User: The target is the DSBH domain-containing protein from Streptomyces, and the binder is a nanobody. Residues are numbered sequentially along each chain.
Target sequence: MNAMNTNTTPVNLATALASFDEVYSPRIVARMNDYDVRIAHTLGDHVWHVHEDTDEFFLVLDGRFDIALRDADGKETTVELTKGDTFVVPRGTEHKPSSTGGSILMFEPSGTASTGDRHEGEIPDHVDSTTGHALG
Starting nanobody sequence: QVQLVESGGGLVQAGGSLRLSCAASGSVSSFKYSGWYRQAPGKQRELVAAINSRDSTGYADSVKGRFTLSRDNAKNTVYLQMNSLKPEDTAVYYCNVHADRSYWGQGTQVTVSS

The predicted pose of the binder on its target:
Amino acid sequence: MNAMNTNTTPVNLATALASFDEVYSPRIVARMNDYDVRIAHTLGDHVWHVHEDTDEFFLVLDGRFDIALRDADGKETTVELTKGDTFVVPRGTEHKPSSTGGSILMFEPSGTASTGDRHEGEIPDHVDSTTGHALG
Amino acid sequence: QVQLVESGGGLVQAGGSLRLSCAASGSVSSFKYSGWYRQAPGKQRELVAAINSRDSTGYADSVKGRFTLSRDNAKNTVYLQMNSLKPEDTAVYYCNVHADRSYWGQGTQVTVSS
Repeated sequence: MNAMNTNTTPVNLATALASFDEVYSPRIVARMNDYDVRIAHTLGDHVWHVHEDTDEFFLVLDGRFDIALRDADGKETTVELTKGDTFVVPRGTEHKPSSTGGSILMFEPSGTASTGDRHEGEIPDHVDSTTGHALG
Repeated sequence: QVQLVESGGGLVQAGGSLRLSCAASGSVSSFKYSGWYRQAPGKQRELVAAINSRDSTGYADSVKGRFTLSRDNAKNTVYLQMNSLKPEDTAVYYCNVHADRSYWGQGTQVTVSS
């Protein structure tokens, strides 16, 4: 049974986040049009990756969330986000999230892979390469 | 108020070990996240290691297998054990703790000579 498959039951994000411990392992809490609303715990480095055709929306729910970005010339900058901040990584922009700990909400097309259309190097053990999990 | 004091830095030869300590005022069990960042001269601050309230840990790829993060709730202290140190580990190391907001230590210098 997909416990979070309907939009007729409200989802409390704090309760949903408390229901799982896996980091960088997004749970789908709602679907709207062809998009997922996803939540995740963040801890440590993610992987450098890119979504060639889709933008990726972030909202920081708690803690700290840093996004390293590469511009067209390969120069790196870092956007530092804390609770309540939003940010959109534009399509085609290589990025690597990192966090000392926290939680985020993401909004992106259903089926988007957490490690991108392509990525650099090995996927870290603490990063779940997935297109999203049902909330359990 | 949370006050963070780092210690344990210093000069060490490559291949050596150091243990950094970060003593926090207030209960560590009330903190959600703890960890260490480092910043070398002319470089951006980077995450080294982090631990959450459920003892899940995350490490930067460059230190994985060499550094171990731990905490002692009774002493309100977070530790970073650094083994097999390399010259590229030379940096100021900052303790970071998050509860209602982020708190930062003043930093401790680690210098690894070749």
Each effect we discuss is read from the interface score of a structure prediction model, so structures and outcomes alike are computed, not measured. Trial 1 is a replacement in CDR1 of the nanobody, Tyr33 to Phe. What happens?

Model: It is predicted to be severely harmful, so the starting design stays as the baseline. There, Tyr33 hydrogen-bonds to the target's Asp62 and lies against Gly63, Gly101 and Gly102. Phe keeps the ring but has no hydroxyl, and the model no longer places the nanobody with any confidence, so there are no new contacts to compare. A likely reason is that a purely greasy ring sits poorly beside the charged Asp62.

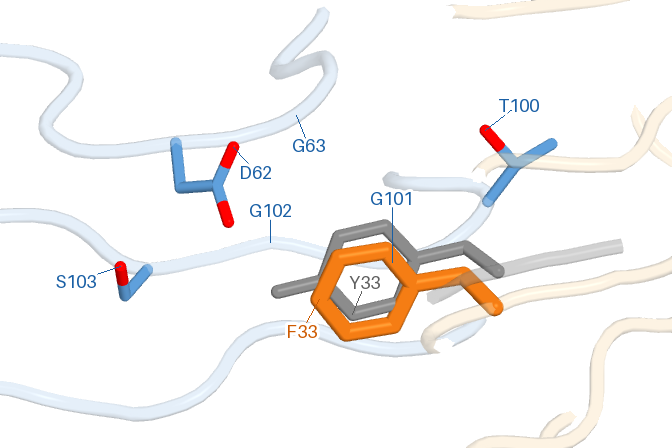
Tyr33 to Phe on the nanobody, with the old side chain in gray, the new one in orange, and target residues including Asp62, Gly63 and Gly101 in blue. Dashes in these pictures mark polar contacts in a single prediction; a bond that most other predictions lack is treated as absent in the text.

User: Trial 2 makes two replacements, Tyr33 to Leu in CDR1 and Gly58 to Ser in CDR2. How does the pair do?

Model: Badly: together they are predicted to be very harmful, and the baseline is unchanged. Leu33 can't make the hydrogen bond that Tyr33 gives Asp62, and it has no aromatic ring to lay on the target's glycines. Gly58 has only slight contact with the target's Leu43 and Gly44, so less seems to be at stake there. Still, the predicted pose is unreliable and the two changes come together, so neither can be blamed alone.

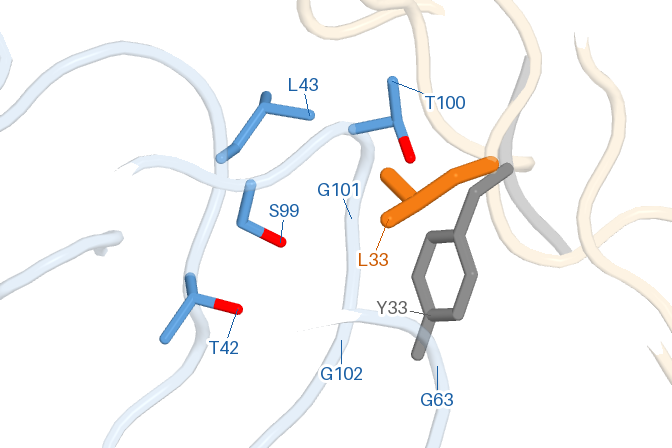
Tyr33 to Leu, laid onto the earlier design's pose, near target residues including Leu43, Gly63, Thr100 and Gly101.

User: Trial 3 moves to CDR3, with His98 to Asp.

Model: This replacement is predicted to be strongly harmful, and it isn't kept. In the baseline, His98 hydrogen-bonds to the target's Asp62 and packs against Gly63. Asp98 would bring a negative charge to a place where the target already has one, and repulsion between the two probably explains the loss. The model offers no dependable pose for the variant.

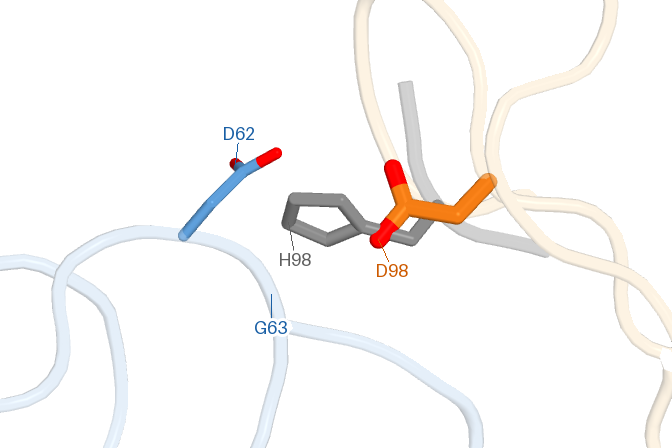
His98 to Asp on the nanobody, beside the target's Asp62 and Gly63.

User: In trial 4 the replacement is Ile51 to Phe, in CDR2. Does a larger hydrophobic side chain help?

Model: No, it is predicted to be very harmful, and the baseline stands. Ile51 only grazes the target's Leu43 and Thr100. Phe is also hydrophobic, so polarity is an unlikely culprit; its bulk may simply not fit. With the pose uncertain, that remains an inference.

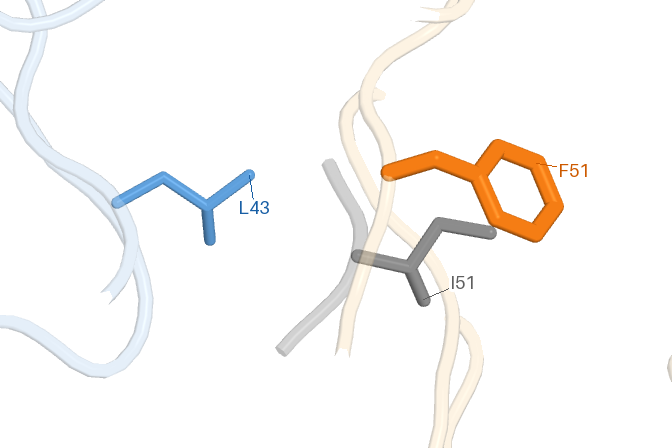
Ile51 to Phe on the nanobody, near the target's Leu43.

User: Trial 5 pairs Ser34 to Ile in CDR1 with Gly58 to Leu in CDR2.

Model: The pair is predicted to be harmful, though less drastically than the replacements so far, and it is dropped. Here the model does give a pose to read, and the nanobody has shifted. Leu58 gains packing on the target's Val23 and His126, while Ile34 loses the light touch that Ser34 had on Thr100. Elsewhere, Lys32 gives up its salt bridge with Asp62 for contacts with His41 and the backbone of Gly102, and Tyr33 loses both its hydrogen bond to Asp62 and its packing on Gly63. New greasy contact apparently doesn't repay the lost polar contacts at Asp62. Which replacement drives the shift is unknown.

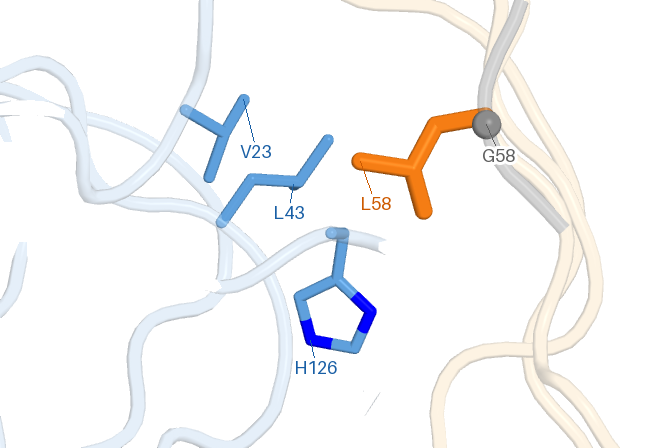
Gly58 to Leu, with the old nanobody laid onto the new pose, near the target's Val23, Leu43 and His126.

User: Trial 6 joins Tyr33 to Thr in CDR1 with Arg54 to Asn in CDR2.

Model: Together these are predicted to be severely harmful, and the baseline holds. Thr33 keeps a hydroxyl but is much smaller than Tyr and has no ring to cover the target's glycines. Arg54 forms a salt bridge with the target's Asp21, which an uncharged Asn can't replace. Either loss could matter; the trial doesn't separate them, and the model finds no trustworthy pose.

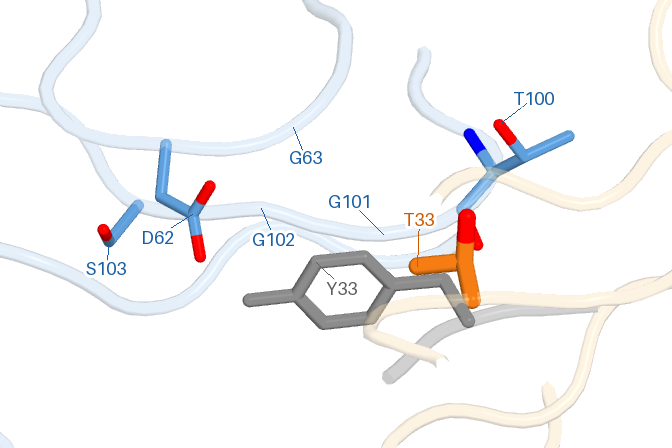
Tyr33 to Thr, laid onto the earlier design's pose, near target residues including Asp62, Gly63, Thr100 and Gly101.

User: Trial 7 changes the same two positions differently: Tyr33 to Met and Arg54 to Leu.

Model: The result is again predicted to be very harmful, and nothing is carried forward. Met33 can't supply the hydrogen bond to Asp62, and Leu54 has no positive charge to pair with Asp21. Replacing polar groups with greasy ones beside two acidic target residues is a plausible cause, but the shares can't be divided, and no confident pose supports a finer reading.

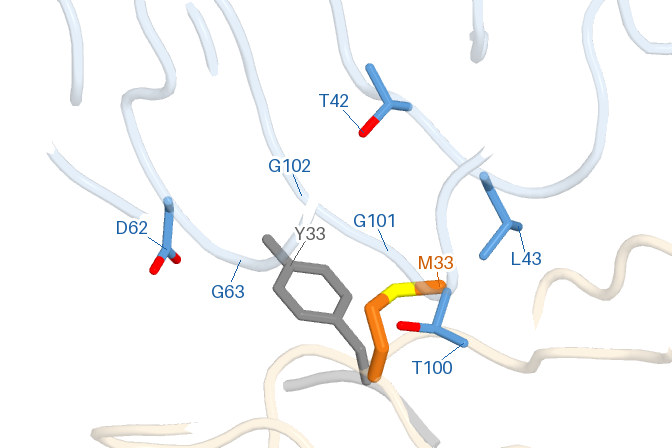
Tyr33 to Met, laid onto the earlier design's pose, near target residues including Leu43, Asp62, Gly63 and Thr100.

User: Trial 8 tests a single replacement in CDR2, Gly58 to Asp.

Model: It is predicted to be strongly harmful, so the baseline stays put. Gly58 lies lightly against the target's Leu43 and Gly44. A charged side chain gains little from a greasy neighbour such as Leu43, which may be why Asp fails. The variant's own contacts can't be read, because its placement is unreliable.

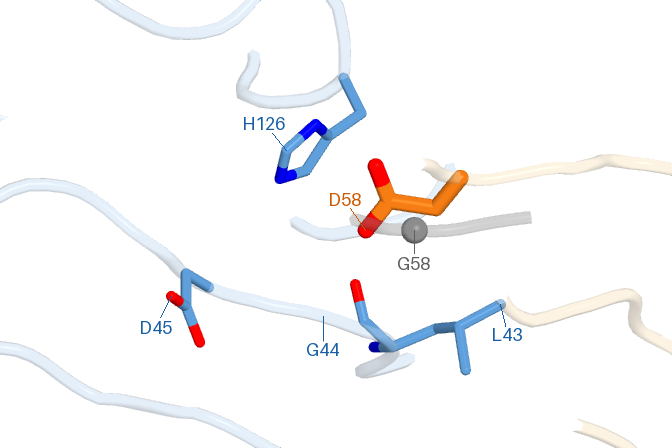
Gly58 to Asp on the nanobody, near the target's Leu43, Gly44, Asp45 and His126.

User: Trial 9 combines Ser34 to Met in CDR1 with Gly58 to Ala in CDR2.

Model: As a pair they are predicted to be severely harmful, and neither is kept. Both original residues touch the target only weakly, Ser34 at Thr100 and Gly58 at Leu43 and Gly44. Met34 is the larger change in size, which makes it the likelier problem, but the trial doesn't isolate it and the model's pose is too uncertain to help.

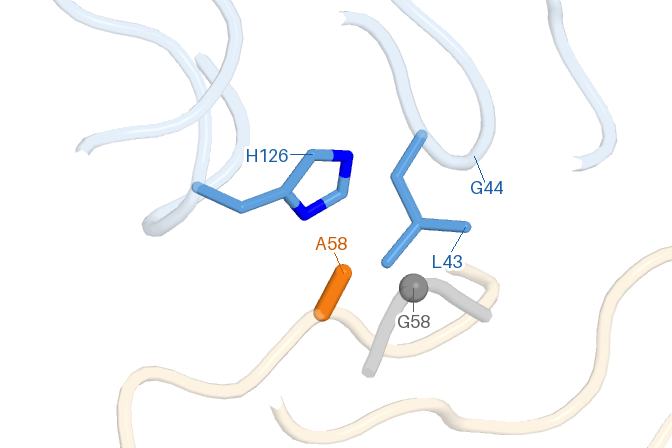
Gly58 to Ala on the nanobody, near the target's Leu43, Gly44 and His126.

User: In trial 10 the two replacements are Ser34 to Ala in CDR1 and His98 to Tyr in CDR3.

Model: This pair is predicted to be clearly helpful, and both replacements enter the baseline. Tyr98 keeps the hydrogen bond to the target's Asp62 and the packing on Gly63 that His98 had, and adds a hydrogen bond to the backbone of Gly63. Ala34 touches Thr100 as lightly as Ser34 did. One contact is lost, the packing of the nanobody's Ala50 on Leu43. The visible gains are at Tyr98, whose ring and hydroxyl suit this spot, but the two changes were never scored apart.

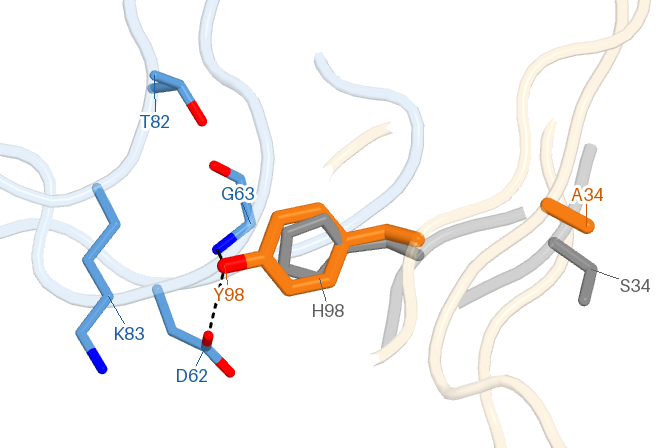
His98 to Tyr and Ser34 to Ala on the nanobody, near the target's Asp62, Gly63, Thr82 and Lys83.

User: Trial 11 starts from that new baseline and returns to CDR2, with Ile51 to Val.

Model: It is predicted to be harmless, with no real change either way, so the baseline keeps Ile51. Val51 has the same faint contact with the target's Leu43 and Thr100 as before. The two side chains are alike in shape and greasiness, which fits the flat result.

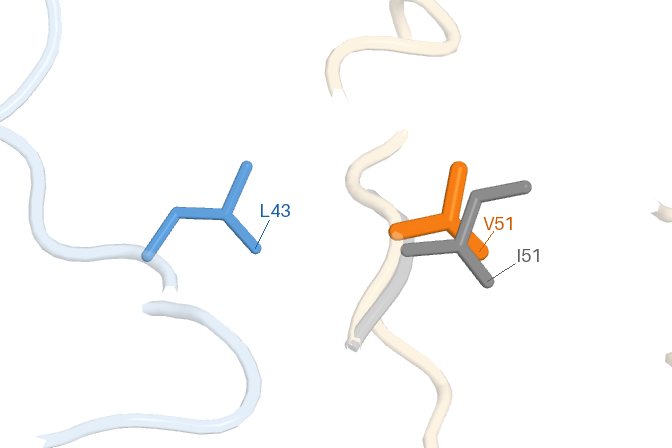
Ile51 to Val on the nanobody, near the target's Leu43.

User: Trial 12 replaces Ser102 in CDR3 with Asp.

Model: That is predicted to be plainly helpful, and Asp102 joins the baseline. Ser102 barely reaches the target's Arg64, whereas Asp102 forms a salt bridge with it and packs against Thr82. The nanobody's Asn96 also gains packing on Thr100, while Tyr98 gives up its hydrogen bond to Asp62. Pairing a negative side chain with a positive target residue is the probable source of the gain, and it seems to outweigh the lost bond.

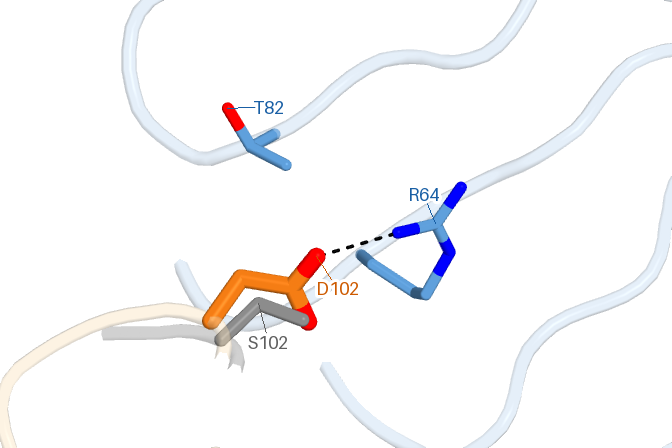
Ser102 to Asp on the nanobody, near the target's Arg64 and Thr82.

User: Trial 13 makes two replacements against this baseline: Lys32 to Ser in CDR1 and Ala50 to Leu in CDR2.

Model: They are predicted to be severely harmful together, and the baseline is unchanged. Lys32 forms a salt bridge with the target's Asp62, which Ser, having no charge, can't make. Ala50 packs on Thr100, where the larger Leu may be too big. Both explanations are reasonable, neither is isolated, and the pose is not one to trust.

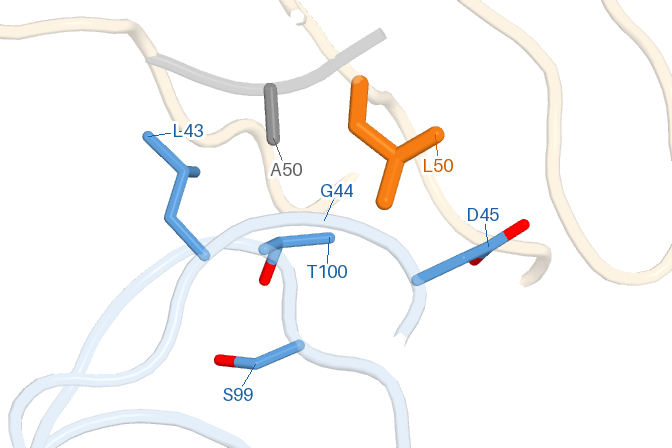
Ala50 to Leu on the nanobody, near the target's Leu43, Gly44, Asp45, Ser99 and Thr100.

User: Trial 14 goes back to position 33 in CDR1, this time with Tyr33 to Gly, which removes the side chain altogether.

Model: It is predicted to be harmless, leaving the score about level, and the baseline keeps Tyr33. The hydrogen bond to Asp62 and most of the packing on the target's glycines disappear, and Asn96 no longer packs on Thr100. In exchange, Lys32 packs on Asp62, Tyr98 packs on Thr82, and the backbone of Ala34 hydrogen-bonds to the backbone of Thr100. These gains may offset the losses. Unlike Phe, Gly also leaves no greasy ring beside Asp62, though Phe was tried alone in the starting design, before positions 34, 98 and 102 changed.

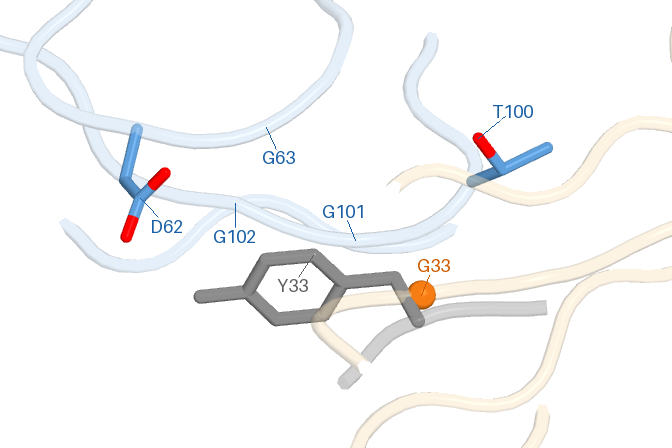
Tyr33 to Gly on the nanobody, near the target's Asp62, Gly63, Thr100, Gly101 and Gly102.

User: Trial 15 pairs Tyr33 to Phe in CDR1 with Tyr98 to Ser in CDR3.

Model: The pair is predicted to be very harmful, and the baseline stands. Phe33 again lacks the hydroxyl that bonds to Asp62, and it was already harmful alone in the starting design. Ser98 is too small to replace the packing of Tyr98 on Gly63, which may add to the damage, but its share is unknown. No reliable pose emerges.

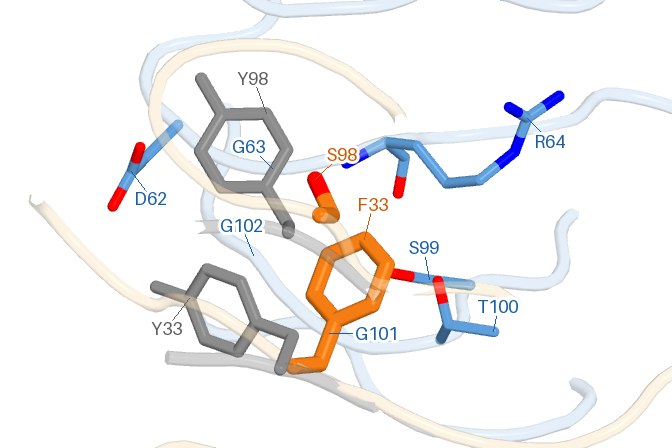
Tyr33 to Phe and Tyr98 to Ser, laid onto the earlier design's pose, near target residues including Asp62, Gly63, Arg64 and Thr100.

User: Trial 16 tests Gly58 to Ala in CDR2 by itself.

Model: Alone, it is predicted to be clearly helpful, and it is carried forward. Gly58 only brushes the target's Leu43, while Ala58 packs on it. A small greasy methyl group suits a greasy neighbour, which probably accounts for the gain. The result also makes Ala58 a less likely culprit in trial 9, where it came with Met34, although the baseline has changed since then.

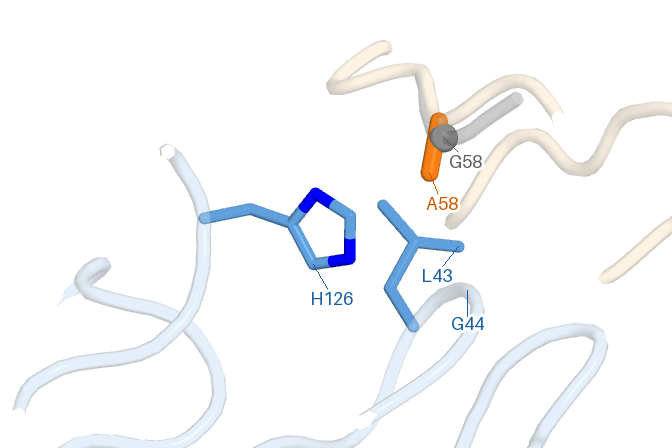
Gly58 to Ala on the nanobody, near the target's Leu43, Gly44 and His126.

User: Which design is the overall best, and what is its sequence?

Model: It is the one from trial 16, carrying Ser34 to Ala, Gly58 to Ala, His98 to Tyr and Ser102 to Asp. It is predicted to be far better than the starting design, with a confident interface, though whether it really binds is unknown.
Final nanobody sequence: QVQLVESGGGLVQAGGSLRLSCAASGSVSSFKYAGWYRQAPGKQRELVAAINSRDSTAYADSVKGRFTLSRDNAKNTVYLQMNSLKPEDTAVYYCNVYADRDYWGQGTQVTVSS

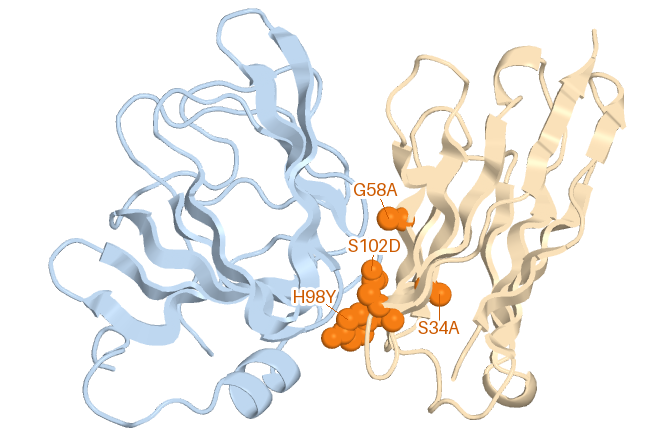
The whole final complex, with the target in pale blue, the nanobody in pale orange, and the side chains that differ from the start as orange spheres.

User: So what does this target want from a binder?

Model: Above all, the predictions favor matching its charges. Asp62 and Asp21 call for positive side chains, supplied by Lys32 and Arg54, and Arg45 pairs with Asp66 and Glu80. Arg64 calls for a negative one, and Asp102 provides it. Of these, only Asp102 was tested alone; Lys32 and Arg54 were lost only alongside other changes, and Arg45 was never varied.

Beside Asp62 and Gly63, position 98 favors an aromatic side chain that can also hydrogen-bond. Tyr looks better than His, though it arrived with Ala34, and Asp is best avoided. At position 33, Tyr and Gly score about level in the later baseline. Phe is the clear one to avoid, while Leu, Met and Thr failed only in company.

Around Leu43 and Thr100, the predictions favor small or modest side chains. Position 58 wants Ala and rejects Asp; Leu and Ser there were part of losing pairs. Position 51 accepts Ile or Val but not Phe. Position 34 tolerates Ser or Ala, and the pairs that put Ile or Met there did poorly. Ala50 is worth keeping, since Leu was tried only together with the loss of Lys32.

Other contacts remain untested: Asn96 and Tyr37 at Thr100, Asn52 at Leu43, Leu47 at Gly44, Trp104 at Arg64, and Gln44 at the backbone of Glu76. The cautious course is to leave them alone, add charge only where the target offers its opposite, and avoid bulk where the contact is already close.